A methionine lies among leucines and isoleucines on a largely helical surface of ribose-phosphate pyrophosphokinase, the target of this 66-residue minibinder. All structures and binding outcomes here are computed, not measured.

Target: MKLLSGNSNRPLSQAIAEYLDMPLTRAQVRRFADLEVFVTIDENVRGEDVFVIQSTSYPANDNLMELLICIDALKRASGKRITAVIPYFGYARQDRKTGGRTPISAKLVANLITRSGADRVLTMDLHAGQIQGFFDIPTDNLLPSRLMAEDIRRHYPMGDDLMVVSPDVGGVVRARALAKRLDDADLAIVDKRRSGPGQSEVMNIIGDVKDRRCILFDDIADSAGTLCNAAQALMAHGAKSVSAYITHGVLSGAAADRVANSVLTELVVTDSIEASDPAKACPKIRYVSCAPLIGEAIRRIANEESVSKLFD

Starting binder: DEEFLRRNPGSNSPEYQRRRLRLYQRRHPRVFDLFRDIMRKIKDRDELRRTLEDFGYGAQVDYFMQ

Computed backbone of the complex, before any changes:
């Protein structure tokens, strides 16, 4: 078994290797000034079960091309089975046409990964379940609710006032899975509605959040504007406190500043995306490693064991 | 082509893009062919250009049109 790391999140790749008690594959995966990606594999991978670890985080297209080149290099080096380990899949929200423009779709990206020579995909918390079906190869989508619940229990006292909040109606199933792991905590939903011209957005809350310690739970925090607005709405409705647990910290633009200036107690994200300098400097942003979750999934795939039991 | 690209870093000129594309094809022929085949499924010229711009090849639309 071999672990090959791309460049999009080497700290996570190293943490996964440490969990598995094995080194990363000696390789040169280098990019020169927009010229091209060089991949040289400096050890024998012939006949090996190889896992290539690469998030397709920003800049997503560059990180995708690097992943494809790594997979191709492993195929040329006679790797026995190639698993693409993609902790964050950055194309999950590009599945619809808007304004006559069509960006490269999640389906086309899945086809690129499959046809480059990947035999399996391992990913975490895909934005939409239908995207898993775009891969014509075995695909495992890890769910973070156990990982997040374990961190919540270490940092927050359990009690009847703890409440899980979905920041929209589309996330209710995800939020319920977390609530079940927190002693069947109560659930609330932030429902964003438009009230008319000049008032573009009104936040309604389904559920009684008064005097509750609220945990917002969602898959992606991008600009963090909607997240911070949801936290403000919860506090305005009498919540005792609001923290956020979000799987993927994209945290683009001024997101770290928004979080720092918000009413959030904290924002907790996984390390599926490497932390930016602004995110590292933000006192309200904390990182939870997904390396144990991903590492255990890799171990199970390598040993032909069930991955689905990891998130039962 | 490498020397031209090295002497003109950060250029996004049509010449720069063409030489970069040629270098990519030479060094990663299977990945390049796969990328080209996927891009050629995009039949709308403006959509293809915008997609190629995201990869740094916006001036190379004609190469990818069938």
């Amino acid at each position: 078994m071999k672990l090959l790391s791309g460049n999009s999140n080497r700290p996570l790749s190293q943490a996964i290797a440490e969990y598995l008690d094995m080194p990363l594959t000696r390789a040169q995966v280098r990019r020169f000034a927009d010229l091209e990606v060089f991949v040289t594999i400096d050890e024998n991978v012939r006949g090996e079960d190889v896992f290539v670890i690469q998030s397709t985080s920003y800049p997503a297209n560059d990180n995708l091309m690097e992943l494809l080149i790594c997979i191709d290099a492993l195929k040329r080096a006679s790797g026995k089975r190639i698993t693409a380990v993609i902790p964050y899949f950055g194309y999950a929200r590009q599945d619809r046409k808007t304004g006559g423009r069509t960006p490269i779709s999640a389906k086309l990206v899945a086809n690129l990964i499959t046809r480059s020579g990947a035999d399996r995909v391992l990913t975490m918390d895909l934005h939409a379940g239908q995207i898993q079906g775009f891969f014509d190869i075995p695909t495992d989508n890890l769910l973070p609710s156990r990982l997040m619940a374990e961190d919540i229990r270490r940092h927050y006292p359990m009690g009847d006032d703890l409440m899980v909040v979905s920041p929209d109606v589309g996330g209710v199933v995800r939020a319920r899975a977390l609530a079940k792991r927190l002693d069947d905590a109560d659930l609330a939903i932030v429902d964003k509605r438009r009230s008319g011209p000049g008032q573009s957005e009104v936040m309604n809350i389904i559920g009684d959040v008064k005097d509750r310690r609220c945990i917002l739970f969602d898959d992606i925090a991008d600009s963090a504007g909607t997240l911070c607005n949801a936290a403000q709405a919860l506090m305005a409705h009498g919540a005792k406190s609001v923290s956020a647990y979000i799987t993927h910290g994209v945290l683009s633009g001024a997101a770290a500043d928004r979080v720092a200036n918000s009413v959030l107690t904290e924002l907790v994200v996984t390390d599926s995306i490497e932390a930016s300098d602004p995110a590292k400097a933000c006192p309200k942003i904390r990182y939870v490693s997904c390396a144990p979750l991903i590492g255990e999934a890799i171990r199970r795939i390598a040993n032909e064991e069930s991955v689905s039991k990891l998130f039962d | 082509d490498e020397e031209f690209l090295r002497r003109n870093p950060g250029s996004n000129s049509p010449e720069y893009q063409r030489r970069r594309l040629r270098l990519y094809q030479r060094r990663h022929p299977r990945v390049f062919d796969l990328f080209r085949d996927i891009m050629r499924k995009i039949k709308d010229r403006d959509e293809l250009r915008r997609t190629l711009e995201d990869f740094g090849y916006g001036a190379q639309v004609d190469y990818f049109m069938q």

That methionine, the target's Met65, initially touches binder residues Tyr24 and Phe55. Each design below mutates the binder and is compared with its parent, the best design so far.

True or false: Y24F costs the binder some binding.

Result: True, a loss is predicted. Binder Tyr24, in helix 2, rests against the target's Met65. Phenylalanine lacks only the hydroxyl, yet the variant cannot be placed reliably on the target, so contacts offer no explanation. The parent stays.

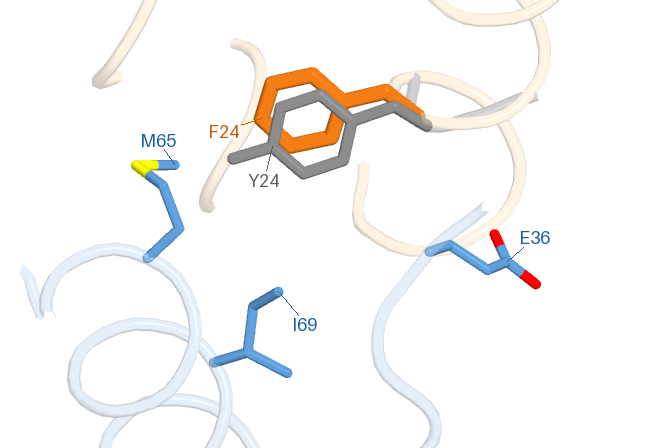
Y24F overlaid on the parent's pose, with the old side chain gray, the new one orange, and target Glu36, Met65 and Ile69 blue. Throughout, dashed lines are the polar contacts of just the one model drawn; some don't hold up in repeat predictions, and the text doesn't count them.

Does L23F/I38E compromise binding relative to the parent?

Result: No, it brings a large predicted improvement and becomes the parent. In helix 3, binder Ile38 touches target Leu108 and Leu112. Glutamate keeps the Leu112 contact while hydrogen bonding to target Asn111 and forming a salt bridge with Arg115, which seems to suit this polar edge of a hydrophobic patch. In helix 2, binder Phe23 adds target Phe38 to leucine's contact with Glu36. Neither mutation can be credited alone.

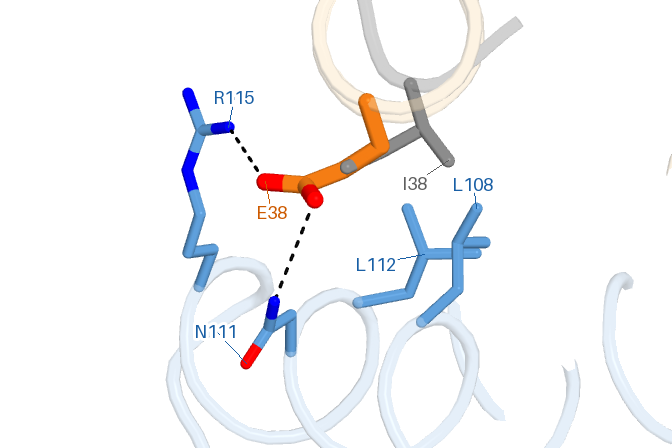
I38E with target Leu108, Asn111, Leu112 and Arg115.

Is binding lost with R50W/F55Y?

Result: Yes, predicted binding declines. In binder helix 4, either residue at position 50 touches target Arg101. Tyrosine at 55 keeps target Asn61 and Tyr91 but loses Leu64 and Val109. Its hydroxyl may sit poorly among hydrophobic neighbours, though the tryptophan could also contribute.

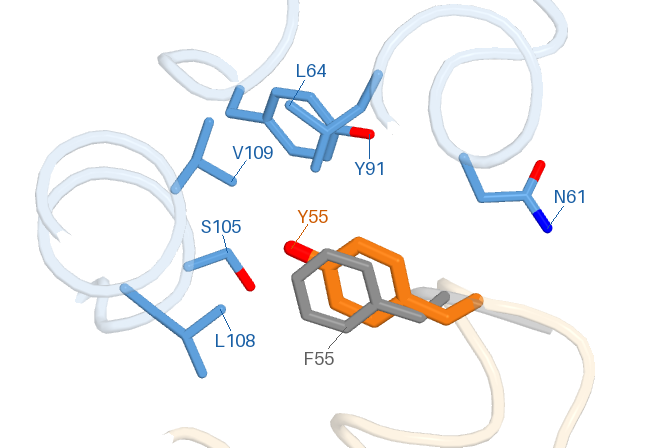
F55Y with target Asn61, Leu64, Tyr91 and Val109.

Is R6N worth making?

Result: Not for binding; no real change is expected. Binder Arg6, in helix 1, leans on target Ala33, while the shorter asparagine only grazes Phe32 and Ala33. That contact appears to matter little, and the parent stays.

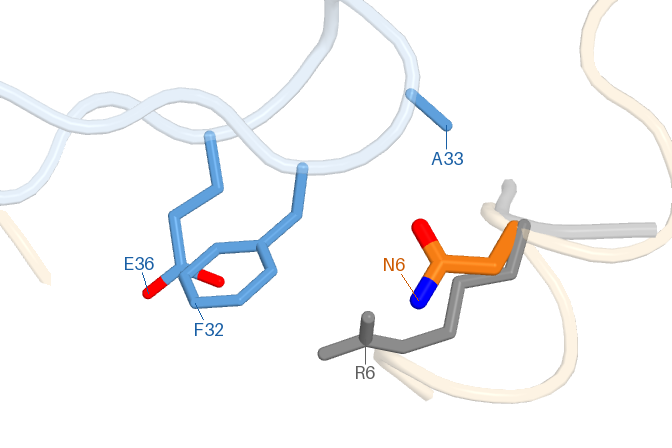
R6N with target Phe32, Ala33 and Glu36.

Suppose a binder must be at least as good as the parent. Does R6H clear that bar?

Result: Yes, it is predicted to match the parent, though not to replace it. Histidine lies against target Phe32 instead of Ala33, again suggesting a tolerant position.

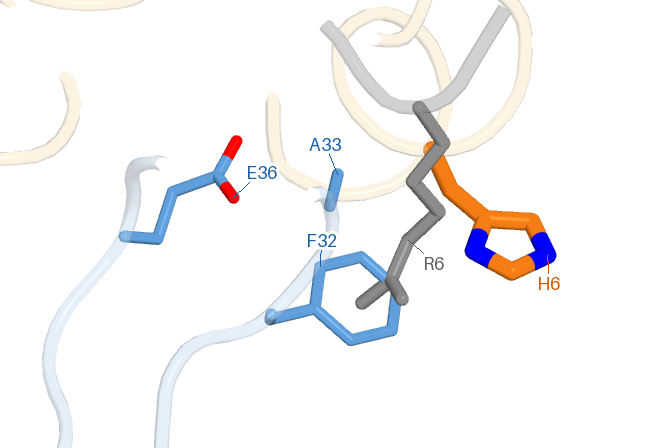
R6H with target Phe32, Ala33 and Glu36.

True or false: V31M gives up some binding.

Result: True, modelled binding falls. Binder Val31, in helix 3, nestles against target Leu68, Ile69 and Asp72; methionine trades Ile69 for Ser116. Some contacts form elsewhere, but binder Arg20 loses its salt bridge and Tyr24 its hydrogen bond. The longer side chain may disturb a fit that suits compact valine.

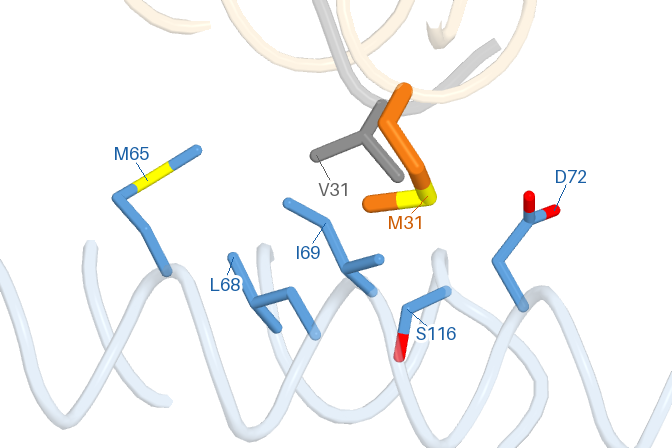
V31M with target Leu68, Ile69, Asp72 and Ser116.

Does R20L/F23A weaken binding?

Result: No, predicted binding is about level, and the parent is kept. In helix 2, binder Leu20 retains arginine's contact with target Leu35 but not its salt bridge to Asp62. Binder Ala23 gives up target Glu36 and Phe38. These contacts look dispensable, hinting that I38E supplies most of the earlier gain.

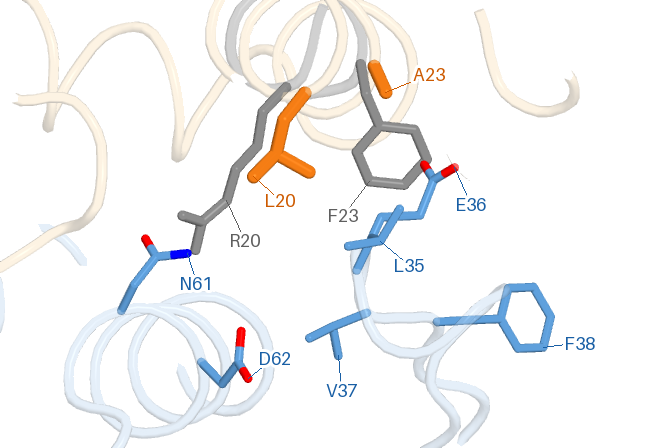
R20L/F23A with target Leu35, Glu36, Phe38 and Asp62.

Would R20N/E38D be worthwhile?

Result: Probably not; binding is predicted to fall sharply, with no dependable bound arrangement. Aspartate keeps the charge of binder Glu38 but is one carbon shorter, perhaps too short to engage target Asn111 and Arg115 together. Binder position 20 tolerates leucine, which points toward E38D, but a polar asparagine beside target Leu35 could also hurt.

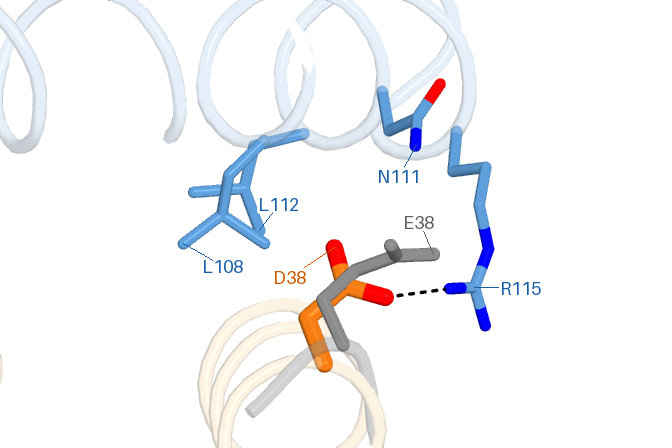
E38D with target Leu108, Asn111, Leu112 and Arg115.

Is L34V/D54F at least as good as the parent?

Result: Yes, it is predicted to surpass it and is carried forward. In helix 4, binder Asp54 hydrogen bonds to target Ser105. Phenylalanine instead lies against target Ala60, Asn61, Tyr91 and Ile104, plausibly burying more nonpolar surface, while its backbone bonds to Asn61. In helix 3, binder Val34 keeps target Arg115 and exchanges Ser116 for Leu112. The whole binder also shifts, so the credit cannot be divided.

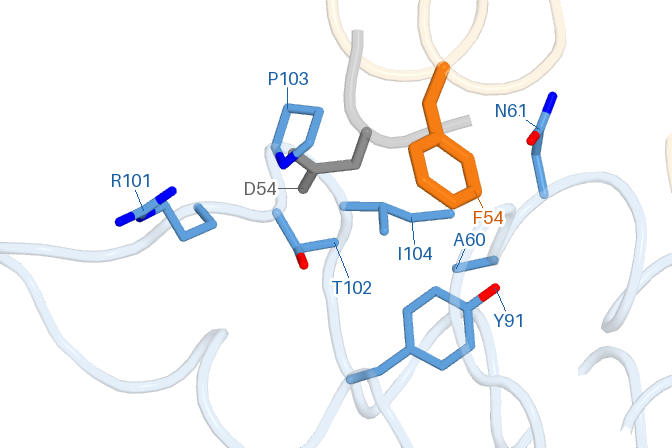
D54F with target Ala60, Asn61, Tyr91 and Ile104.

True or false: K41E/F54M sacrifices binding.

Result: True, computed binding drops. In helix 3, replacing binder Lys41 removes a positive charge near target Arg115, but glutamate finds no lasting partner. Binder Met54 keeps the backbone bond to target Asn61 and loses the ring's packing, the likelier cause, although neither mutation is tested alone.

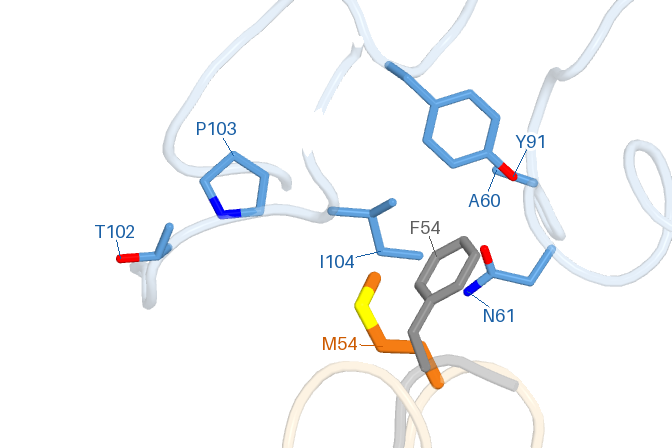
F54M with target Ala60, Asn61, Tyr91 and Ile104.

Does F23H/T51V compromise binding?

Result: No, it is expected to match the parent, which stays. Binder Phe23 now touches target Leu35, whereas histidine hydrogen bonds to Glu36. At binder position 51, in helix 4, threonine and the similarly shaped valine both meet target Ile104.

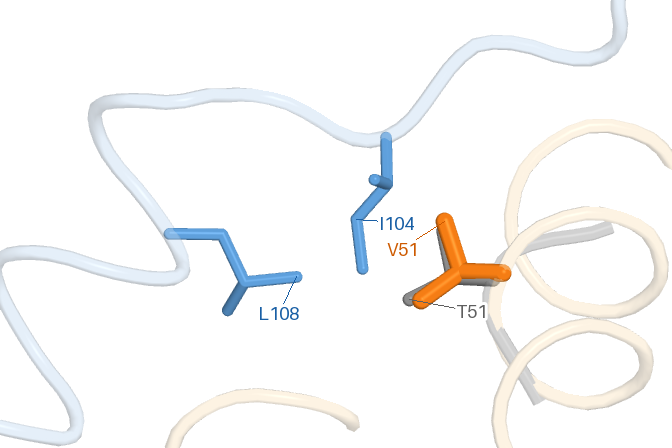
T51V with target Ile104 and Leu108.

Is any binding lost with V34I/D37E?

Result: No, predicted binding is preserved, and the parent is unchanged. Binder Ile34 keeps target Arg115 but lets go of Leu112. One turn along helix 3, either acid at position 37 pairs with target Arg115, so length seems unimportant there.

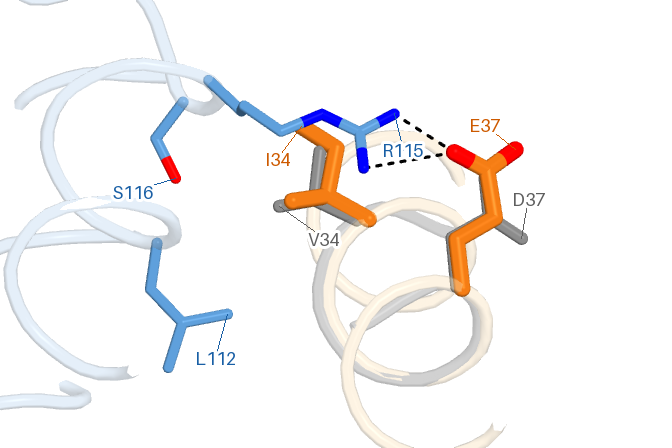
V34I/D37E with target Leu112, Arg115 and Ser116.

Is Y24F worth making in the present parent?

Result: Probably, yes. A gain is predicted, and this design becomes the parent. Binder Tyr24 touches target Glu36 and Met65, while phenylalanine keeps only Met65, a natural partner for a nonpolar ring. The same mutation harms the starting design. The intervening mutations and shifted pose may account for the reversal, but the contacts do not settle it.

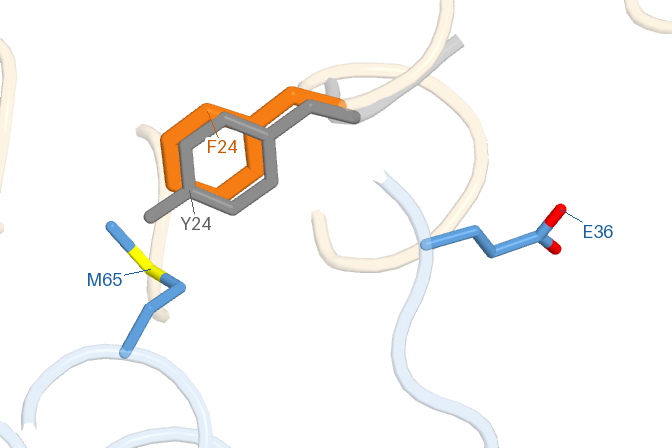
Y24F with target Glu36 and Met65.

If the parent sets the bar, does E38R clear it?

Result: No, it is predicted to fall far short, and no convincing complex emerges. Binder Glu38 lies along target Leu108 and Leu112, hydrogen bonds to Asn111 and pairs with Arg115. Arginine would put a bulkier, positive group beside that positive partner, probably turning attraction into repulsion.

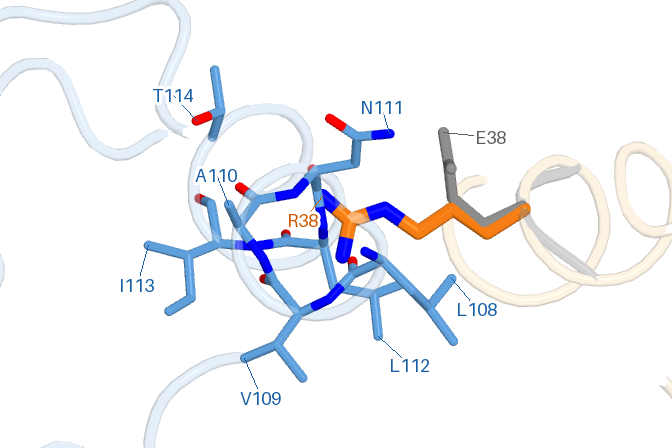
E38R overlaid on the parent's pose, with target Leu108, Asn111 and Leu112.

True or false: Y16N/R30H costs some binding.

Result: False; predicted binding is retained, and the parent stays. In helix 2, binder Tyr16 only brushes target Asp34 and Leu35, and asparagine makes no stable contact. In helix 3, binder Arg30 pairs with target Asp72 and bonds to the backbone of Arg115 and Ser116, which histidine hardly reaches. The binder shifts, and new salt bridges from its Arg19 to target Asp34 and Glu36 may compensate.

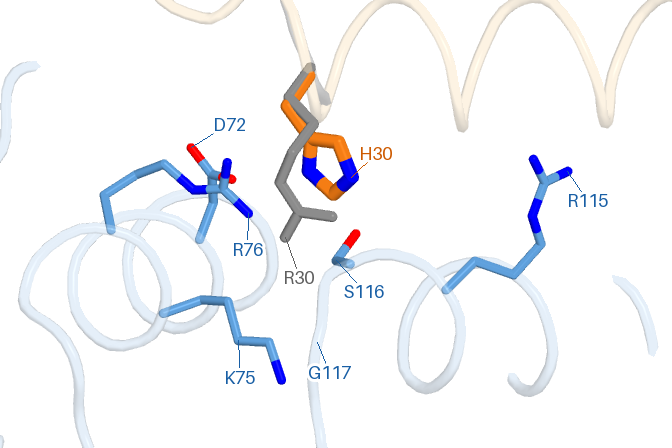
R30H with target Asp72, Arg76, Arg115 and Ser116.

The best design overall carries L23F/Y24F/L34V/I38E/D54F. It has a confidently modelled interface and is predicted to bind far better than the start.

Final binder: DEEFLRRNPGSNSPEYQRRRLRFFQRRHPRVFDVFRDEMRKIKDRDELRRTLEFFGYGAQVDYFMQ

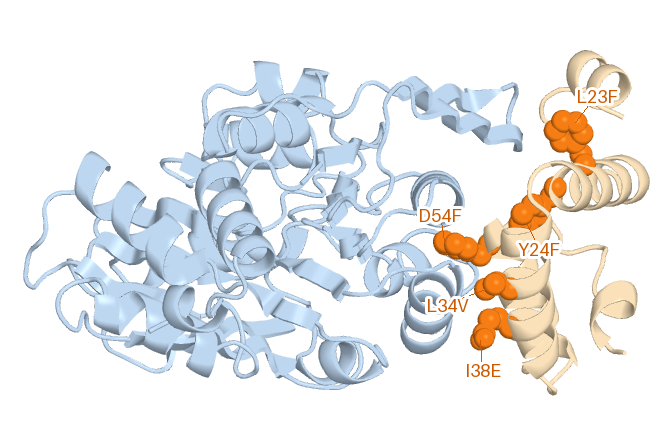
The final complex, with the target pale blue, the binder pale orange and the mutated side chains as orange spheres.

The predictions favor a hydrophobic core with a well-placed acid at its edge. Binder position 38 does best with glutamate, reaching target Asn111 and Arg115. Phenylalanines suit binder positions 54 and 55, the first against target Ala60, Tyr91 and Ile104, the second against Leu64 and Met65. Compact valine suits position 31, beside target Leu68 and Ile69. Phenylalanine at 24, on target Met65, helps only in the later background. Binder positions 6, 16, 20, 23, 30, 34, 37 and 51 accept at least some change.

The predictions argue against arginine at binder position 38 and methionine at 31. Less certainly, since each comes paired with another mutation, they also disfavor aspartate at 38, methionine at 54 and tyrosine at 55.